Tuning a minibinder against ribosome-binding factor A

The starting design is a 79-residue minibinder that rests its first and third helices against bacterial ribosome-binding factor A. All structures and binding effects described here come from computation rather than measurement.

Target sequence: MKRHRIERHETLIHRVINEYLIREGKSFLKKEFVTIMGIKLSPDLSIALIYISALDNSKSEFVEKAMHDRKKDIKNFISRSIGKKIRKIPDIKFIIDSTEHEASRINKILSDLNTSSKK

Starting binder: SDMDEAYAIERRLMRIVREARRYVQARTGDEAPRQAILQQLRDFIAYAESFIRRARDPDAKLFVTGHLLTGQLLLAFLQ

Predicted starting complex, target first:
């Protein structure tokens, strides 16, 4: 029940961020493209973790910084767009998916064995 | 269920995104692989739109709407 409502909020936020990217993405991502891989909203609705991936993985640092720099504008857009449909406007944090799906996958698996000390 | 199909739609989109990422990382710029990805996106978009029209679960419709937007964005970017 409560989990179902959290997922509904996550879905609304996902749609709104995509709408923002349609309208504003070219102005700050330049030649790059970002995909939202998933959203995790805390049960108290205070924080939304937004997992993102750059289409060109070599540009991941640029994309992550560009999204972080737009955080306040994105949060404001969420508020204007769906502020009456969700109980609370969460703080947002973008987390870049650094997992390479090709050449570096095995190295990432081995690296994950000690993530408790580094991540 | 509608949510099971919605999750399958998500997985289908994520496979297309991975293929697009591999294409970009290959740095070839080859037209045939690009057109194949574009066609997969067109087919995905049509399927997702059909699902949204026919599904009964409003949460499933909303879930797929977010992925439809991602697919539309990626299509526009790669065209």
């Amino acid at each position: 029940m409560k989990r179902h409502r959290i997922e509904r909020h996550e879905t609304l936020i996902h749609r709104v961020i995509n709408e923002y990217l349609i309208r504003e993405g070219k102005s700050f991502l330049k030649k790059e493209f970002v995909t939202i891989m998933g959203i995790k909203l805390s049960p108290d609705l205070s924080i939304a973790l937004i997992y993102i991936s750059a289409l060109d993985n070599s540009k991941s640092e640029f994309v992550e910084k560009a999204m972080h720099d737009r955080k306040k504008d994105i949060k404001n857009f969420i508020s204007r767009s769906i502020g009456k449909k969700i109980r609370k406007i969460p703080d947002i944090k973008f987390i870049i998916d650094s997992t390479e799906h090709e050449a570096s996958r095995i190295n990432k698996i081995l690296s994950d064995l000690n993530t408790s000390s580094k991540k | 269920s509608d949510m099971d199909e919605a999750y399958a739609i998500e997985r289908r989109l994520m496979r297309i995104v991975r293929e697009a990422r591999r294409y970009v990382q290959a740095r070839t710029g080859d037209e045939a692989p690009r057109q194949a990805i574009l066609q997969q996106l067109r087919d995905f978009i049509a399927y997702a739109e059909s699902f949204i029209r026919r599904a009964r679960d409003p949460d499933a419709k909303l879930f797929v709407t977010g992925h439809l937007l991602t697919g539309q964005l990626l299509l526009a970017f790669l065209q």

The binder's third helix runs along the target's helical face, from a salt bridge with target R8, past N18 and I22, to the loop carrying F33. Its first helix covers target strand residues T35 and M37 and the loop around L55 and D56. Each variant is compared with the baseline, the best design up to that point.

Do Q25E and H67Y together render the binder less effective at binding the target? Prediction: No, more effective. In the third helix, H67 only grazes target H14, while the larger tyrosine ring settles against it. In the first helix, Q25 brushes target N57, and the glutamate has no lasting contact. The ring packing is a plausible cause, though neither mutation is tested alone. Both enter the baseline.

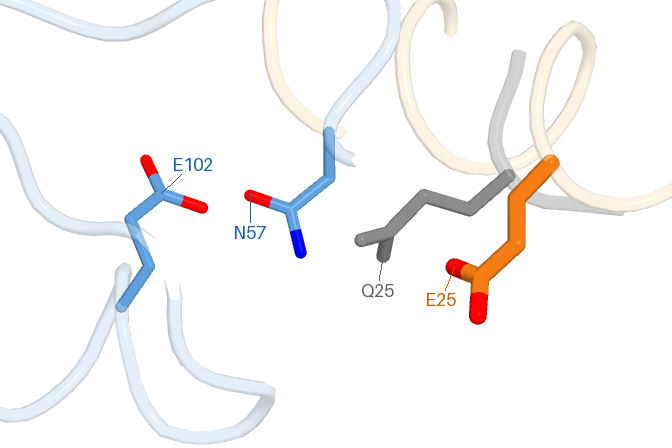
Q25E near target N57 and E102, with the old side chain in gray, the new one in orange and target residues in blue. Each close-up shows one of several predicted models, with close polar atoms joined by dashes; the discussion ignores those that don't recur across predictions.

Do R11K and L73I leave the binder's affinity intact? Prediction: No, affinity drops sharply. Binder position 11 gives up a faint contact with target K119. Isoleucine at 73 meets target I22 and F33 just as leucine does, but binder L62 and T65 lose their packing against target R15. Isoleucine branches close to the backbone and may seat the helix differently, although the blame cannot be divided between the mutations. Neither is kept.

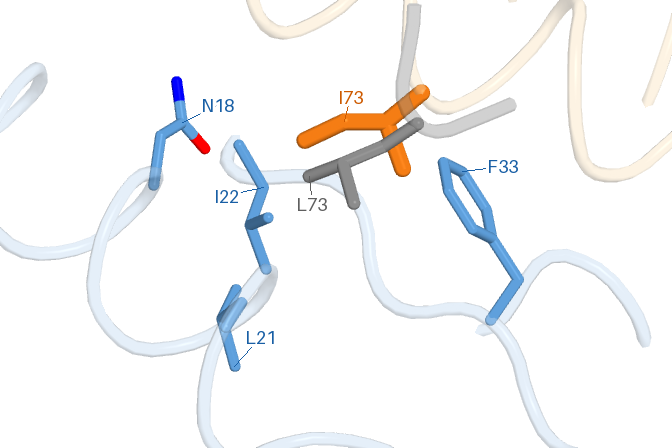
L73I among target N18, L21, I22 and F33.

Could G66V boost binding to the target? Prediction: Yes, it likely does. Glycine offers only a backbone hydrogen bond to target N18. Valine keeps that bond and adds packing against target H14 and R15, apparently filling vacant space. Elsewhere, binder Y7 and R21 gain contacts while T65 and L69 lose some. G66V joins the baseline.

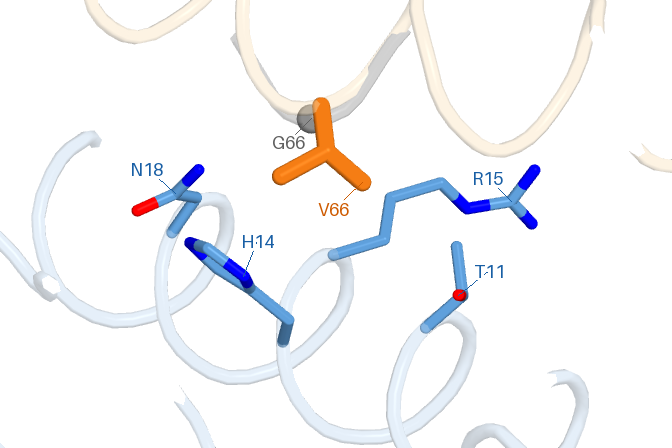
G66V beside target T11, H14, R15 and N18.

Is binding increased, decreased or unchanged by E10F? Prediction: Essentially unchanged. This first-helix glutamate skims target M37, whereas phenylalanine lies against target L110. Binder Y67 gains a hydrogen bond to the backbone of target M37, but packing on target T35 and K31 is lost. The gains and losses may cancel, and E10 stays.

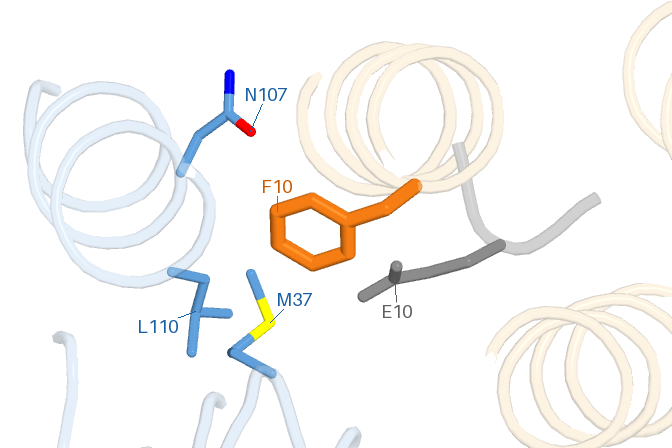
E10F with target M37, N107 and L110.

Do V17L and L73I weaken the interaction? Prediction: Yes, they weaken it. Both positions keep their target partners, T35 for position 17 and I22 and F33 for position 73. Other contacts slip, including binder M14 on target M37 and binder R21 on target S53. The altered side-chain shapes may disturb the fit nearby, and the pair is dropped.

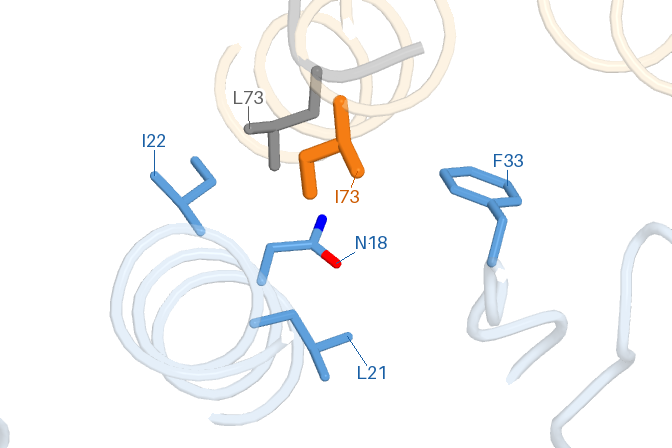
L73I in this variant, with target N18, L21, I22 and F33.

Does V17S make the binder less effective? Prediction: Yes, less effective. Valine in the first helix rests on target T35, which the smaller, polar serine hardly reaches. Packing on target R15 and K31 also goes. In this baseline, position 17 seems to need enough bulk to cover the strand, so valine remains.

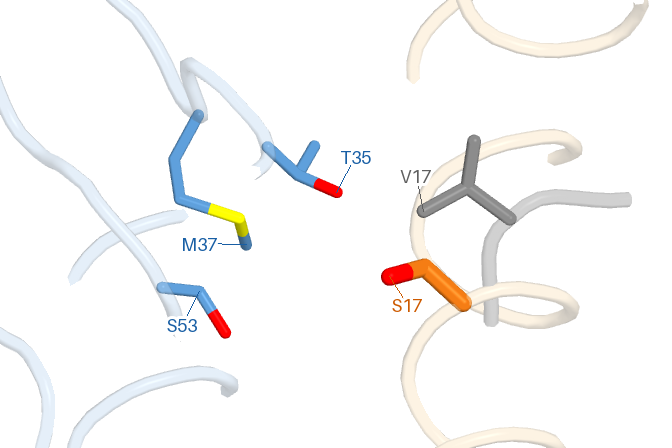
V17S near target T35, M37 and S53.

Does L73R leave affinity where it is? Prediction: No, affinity actually increases. Leucine touches target I22 and F33. Arginine keeps both, extends its packing to target N18 and L21, and hydrogen-bonds to N18 and the backbone of V34. Its long hydrocarbon stem and polar tip appear to suit a greasy pocket with hydrogen-bond acceptors within reach. Elsewhere, binder V17 eases off target T35 and binder A20 meets target L55. L73R is carried forward.

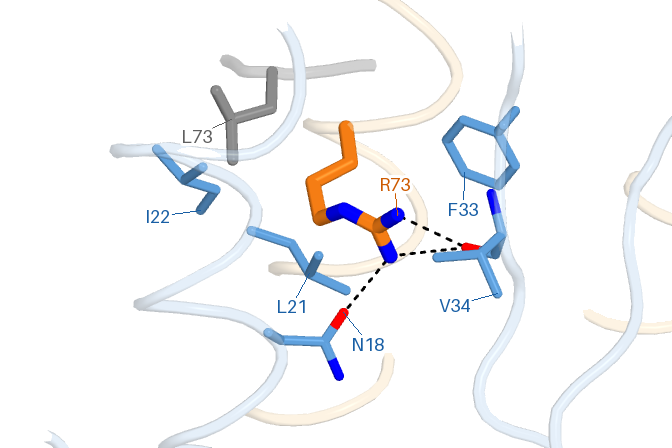
L73R among target N18, L21, I22, F33 and V34.

Could R11Y and R73W together strengthen binding? Prediction: No, they likely reduce it greatly. Neither residue at binder position 11 holds a contact with the target. Tryptophan at 73 lies against target L21, I22, L29, F33 and V34, but loses arginine's hydrogen bonds. That loss is the likeliest explanation, though an effect of R11Y cannot be excluded. The baseline stands.

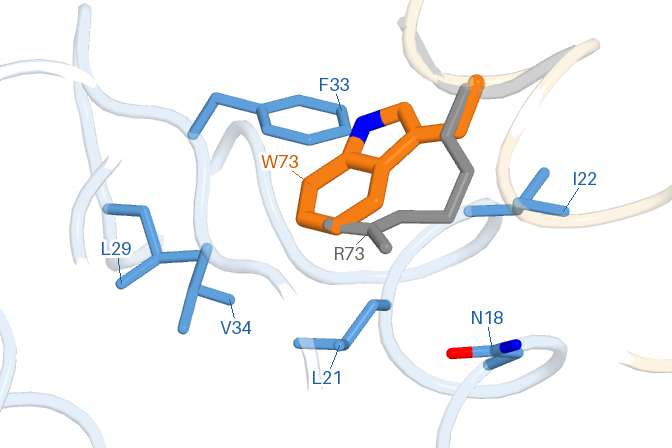
R73W with target N18, L21, I22, L29, F33 and V34.

Does Y7E raise binding, lower it or leave it unchanged? Prediction: About unchanged. In the current baseline this first-helix tyrosine has no stable partner on the target, and glutamate finds none either. That probably explains why such a large chemical change matters so little. Y7 is retained.

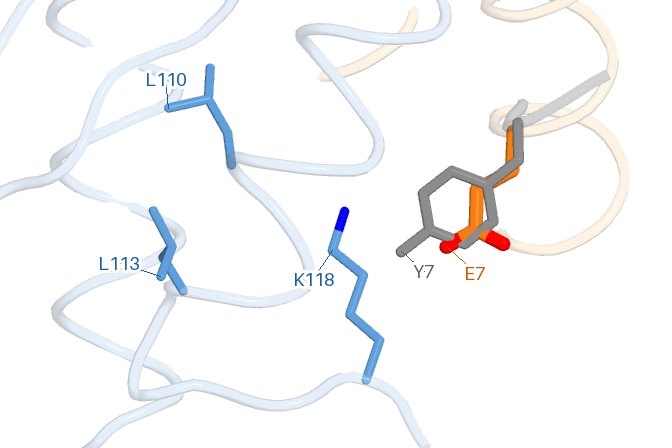
Y7E with target L110, L113 and K118.

Does V17L alone weaken the interaction? Prediction: No, the interaction is essentially unaffected. Valine now only brushes target T35 and L55. Leucine does the same and also grazes F33, while binder M14 comes off target M37. This casts suspicion on L73I in the earlier pairing, although the baseline has since changed. V17L is not adopted.

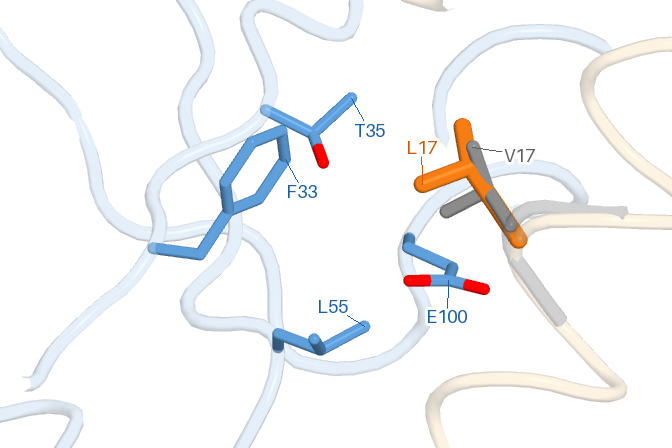
V17L near target F33, T35, L55 and E100.

Does T70R render the binder less effective? Prediction: Yes, far less effective. Threonine in the third helix hydrogen-bonds to target N18. Arginine keeps such a bond but also reaches target L21, I22, F33 and the V34 backbone, and the binder shifts on the target. These are the very partners that binder R73 uses in the baseline, so the two arginines probably compete for one pocket. T70 stays.

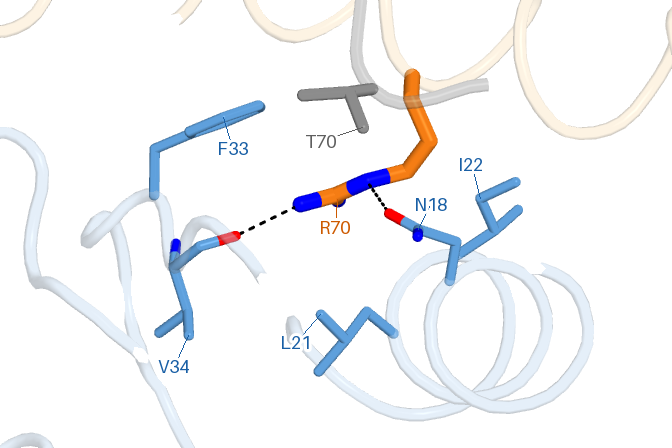
T70R among target N18, L21, I22, F33 and V34.

Does L74M preserve the binder's affinity? Prediction: Yes, affinity is about intact. Leucine and methionine both lean on target F33 from the third helix, suggesting that either hydrophobic chain can do the job. Some first-helix contacts with the target's L55 loop disappear without evident cost. The baseline keeps leucine.

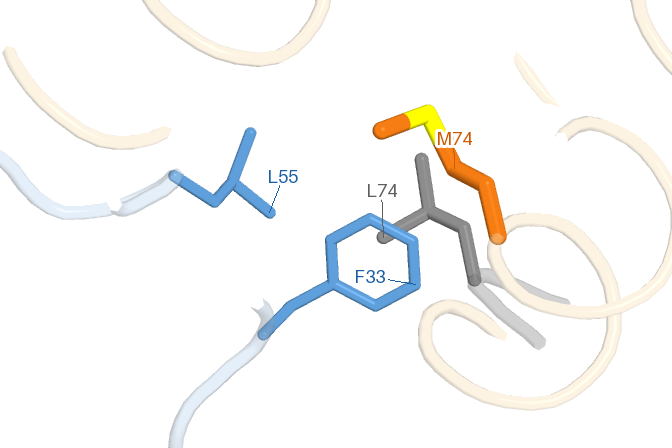
L74M beside target F33 and L55.

Could M14T boost binding? Prediction: No, binding likely stays level. Methionine reaches from the first helix to target M37, while the shorter threonine makes no lasting contact. The packing between the two methionines therefore seems to contribute little. The mutation is set aside.

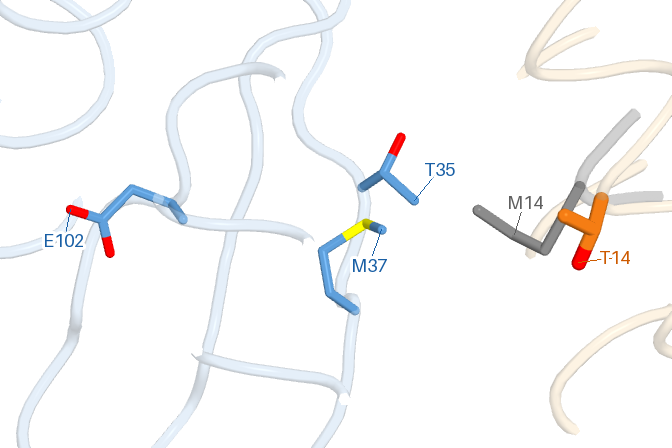
M14T with target T35, M37 and E102.

Is binding with V17E increased, decreased or unchanged? Prediction: Roughly unchanged. Where valine skims target T35 and L55, glutamate presses against both and hydrogen-bonds to T35. However, binder A20 and E25 lose their contacts with the neighboring target loop. Those losses, or the cost of drawing a charge out of water, may offset the gain. Valine remains.

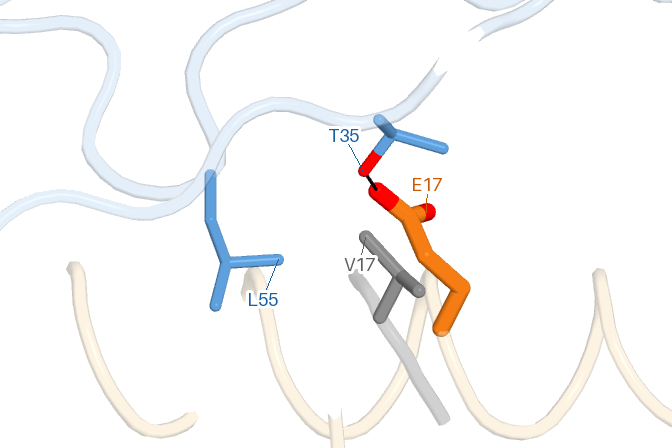
V17E beside target T35 and L55.

Does V24R weaken the interaction? Prediction: No, it is essentially unaffected. Valine, near the end of the first helix, sits on target L55 and D56. Arginine keeps D56 and trades L55 for a salt bridge with target E32 and a hydrogen bond to the K31 backbone. Water competes for such polar partners, which may be why the trade comes out even. V24 is kept.

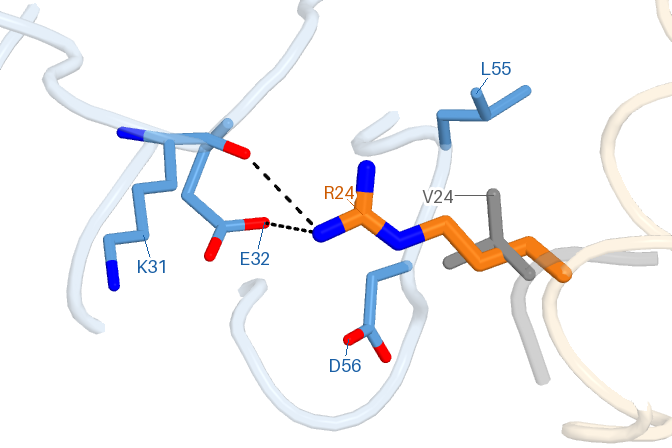
V24R with target K31, E32, L55 and D56.

Does E25L make the binder less effective? Prediction: No, about equally effective. Glutamate now hydrogen-bonds to the backbone of target N57 but sits near the negative charge of target D56. Leucine simply rests against D56, so relief from repulsion may balance the lost bond. The baseline does not change.

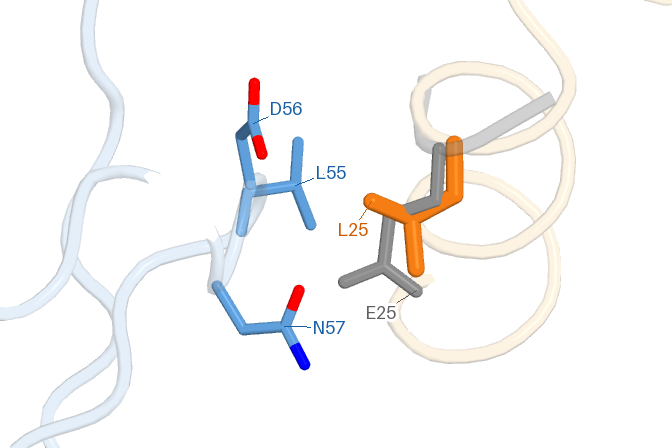
E25L near target L55, D56 and N57.

The best design carries Q25E, G66V, H67Y and L73R. It is predicted to bind far better than the starting design, and its interface is modelled with confidence.

Final binder: SDMDEAYAIERRLMRIVREARRYVEARTGDEAPRQAILQQLRDFIAYAESFIRRARDPDAKLFVTVYLLTGQRLLAFLQ

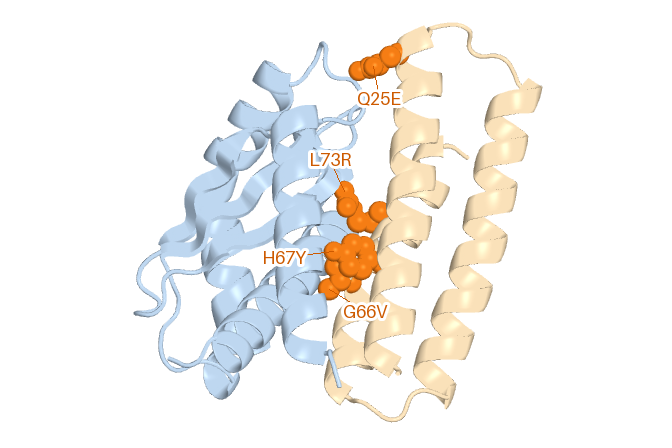
The final complex, with the target in pale blue, the binder in pale orange and the side chains changed from the start as orange spheres.

So what does this target want? The predictions favor a third helix fitted closely to the target's helical face and F33 loop. Valine suits binder position 66, against target H14 and R15. Arginine suits position 73, where it combines packing on target L21, I22 and F33 with hydrogen bonds to N18 and the V34 backbone. Tyrosine at 67 is favored too, though only tested alongside Q25E, and either leucine or methionine serves at 74. Binder R27 and D59 supply salt bridges and L62, L69 and F77 supply packing, but no variant tests them.

The first helix is more tolerant in the predictions, with single mutations at 7, 10, 14, 24 and 25 making little difference even when they add contacts. The predictions argue against a second arginine at 70 and against serine at 17 while that position rests on target T35. Isoleucine and tryptophan at 73 also look unfavorable, on the weaker evidence of paired mutations.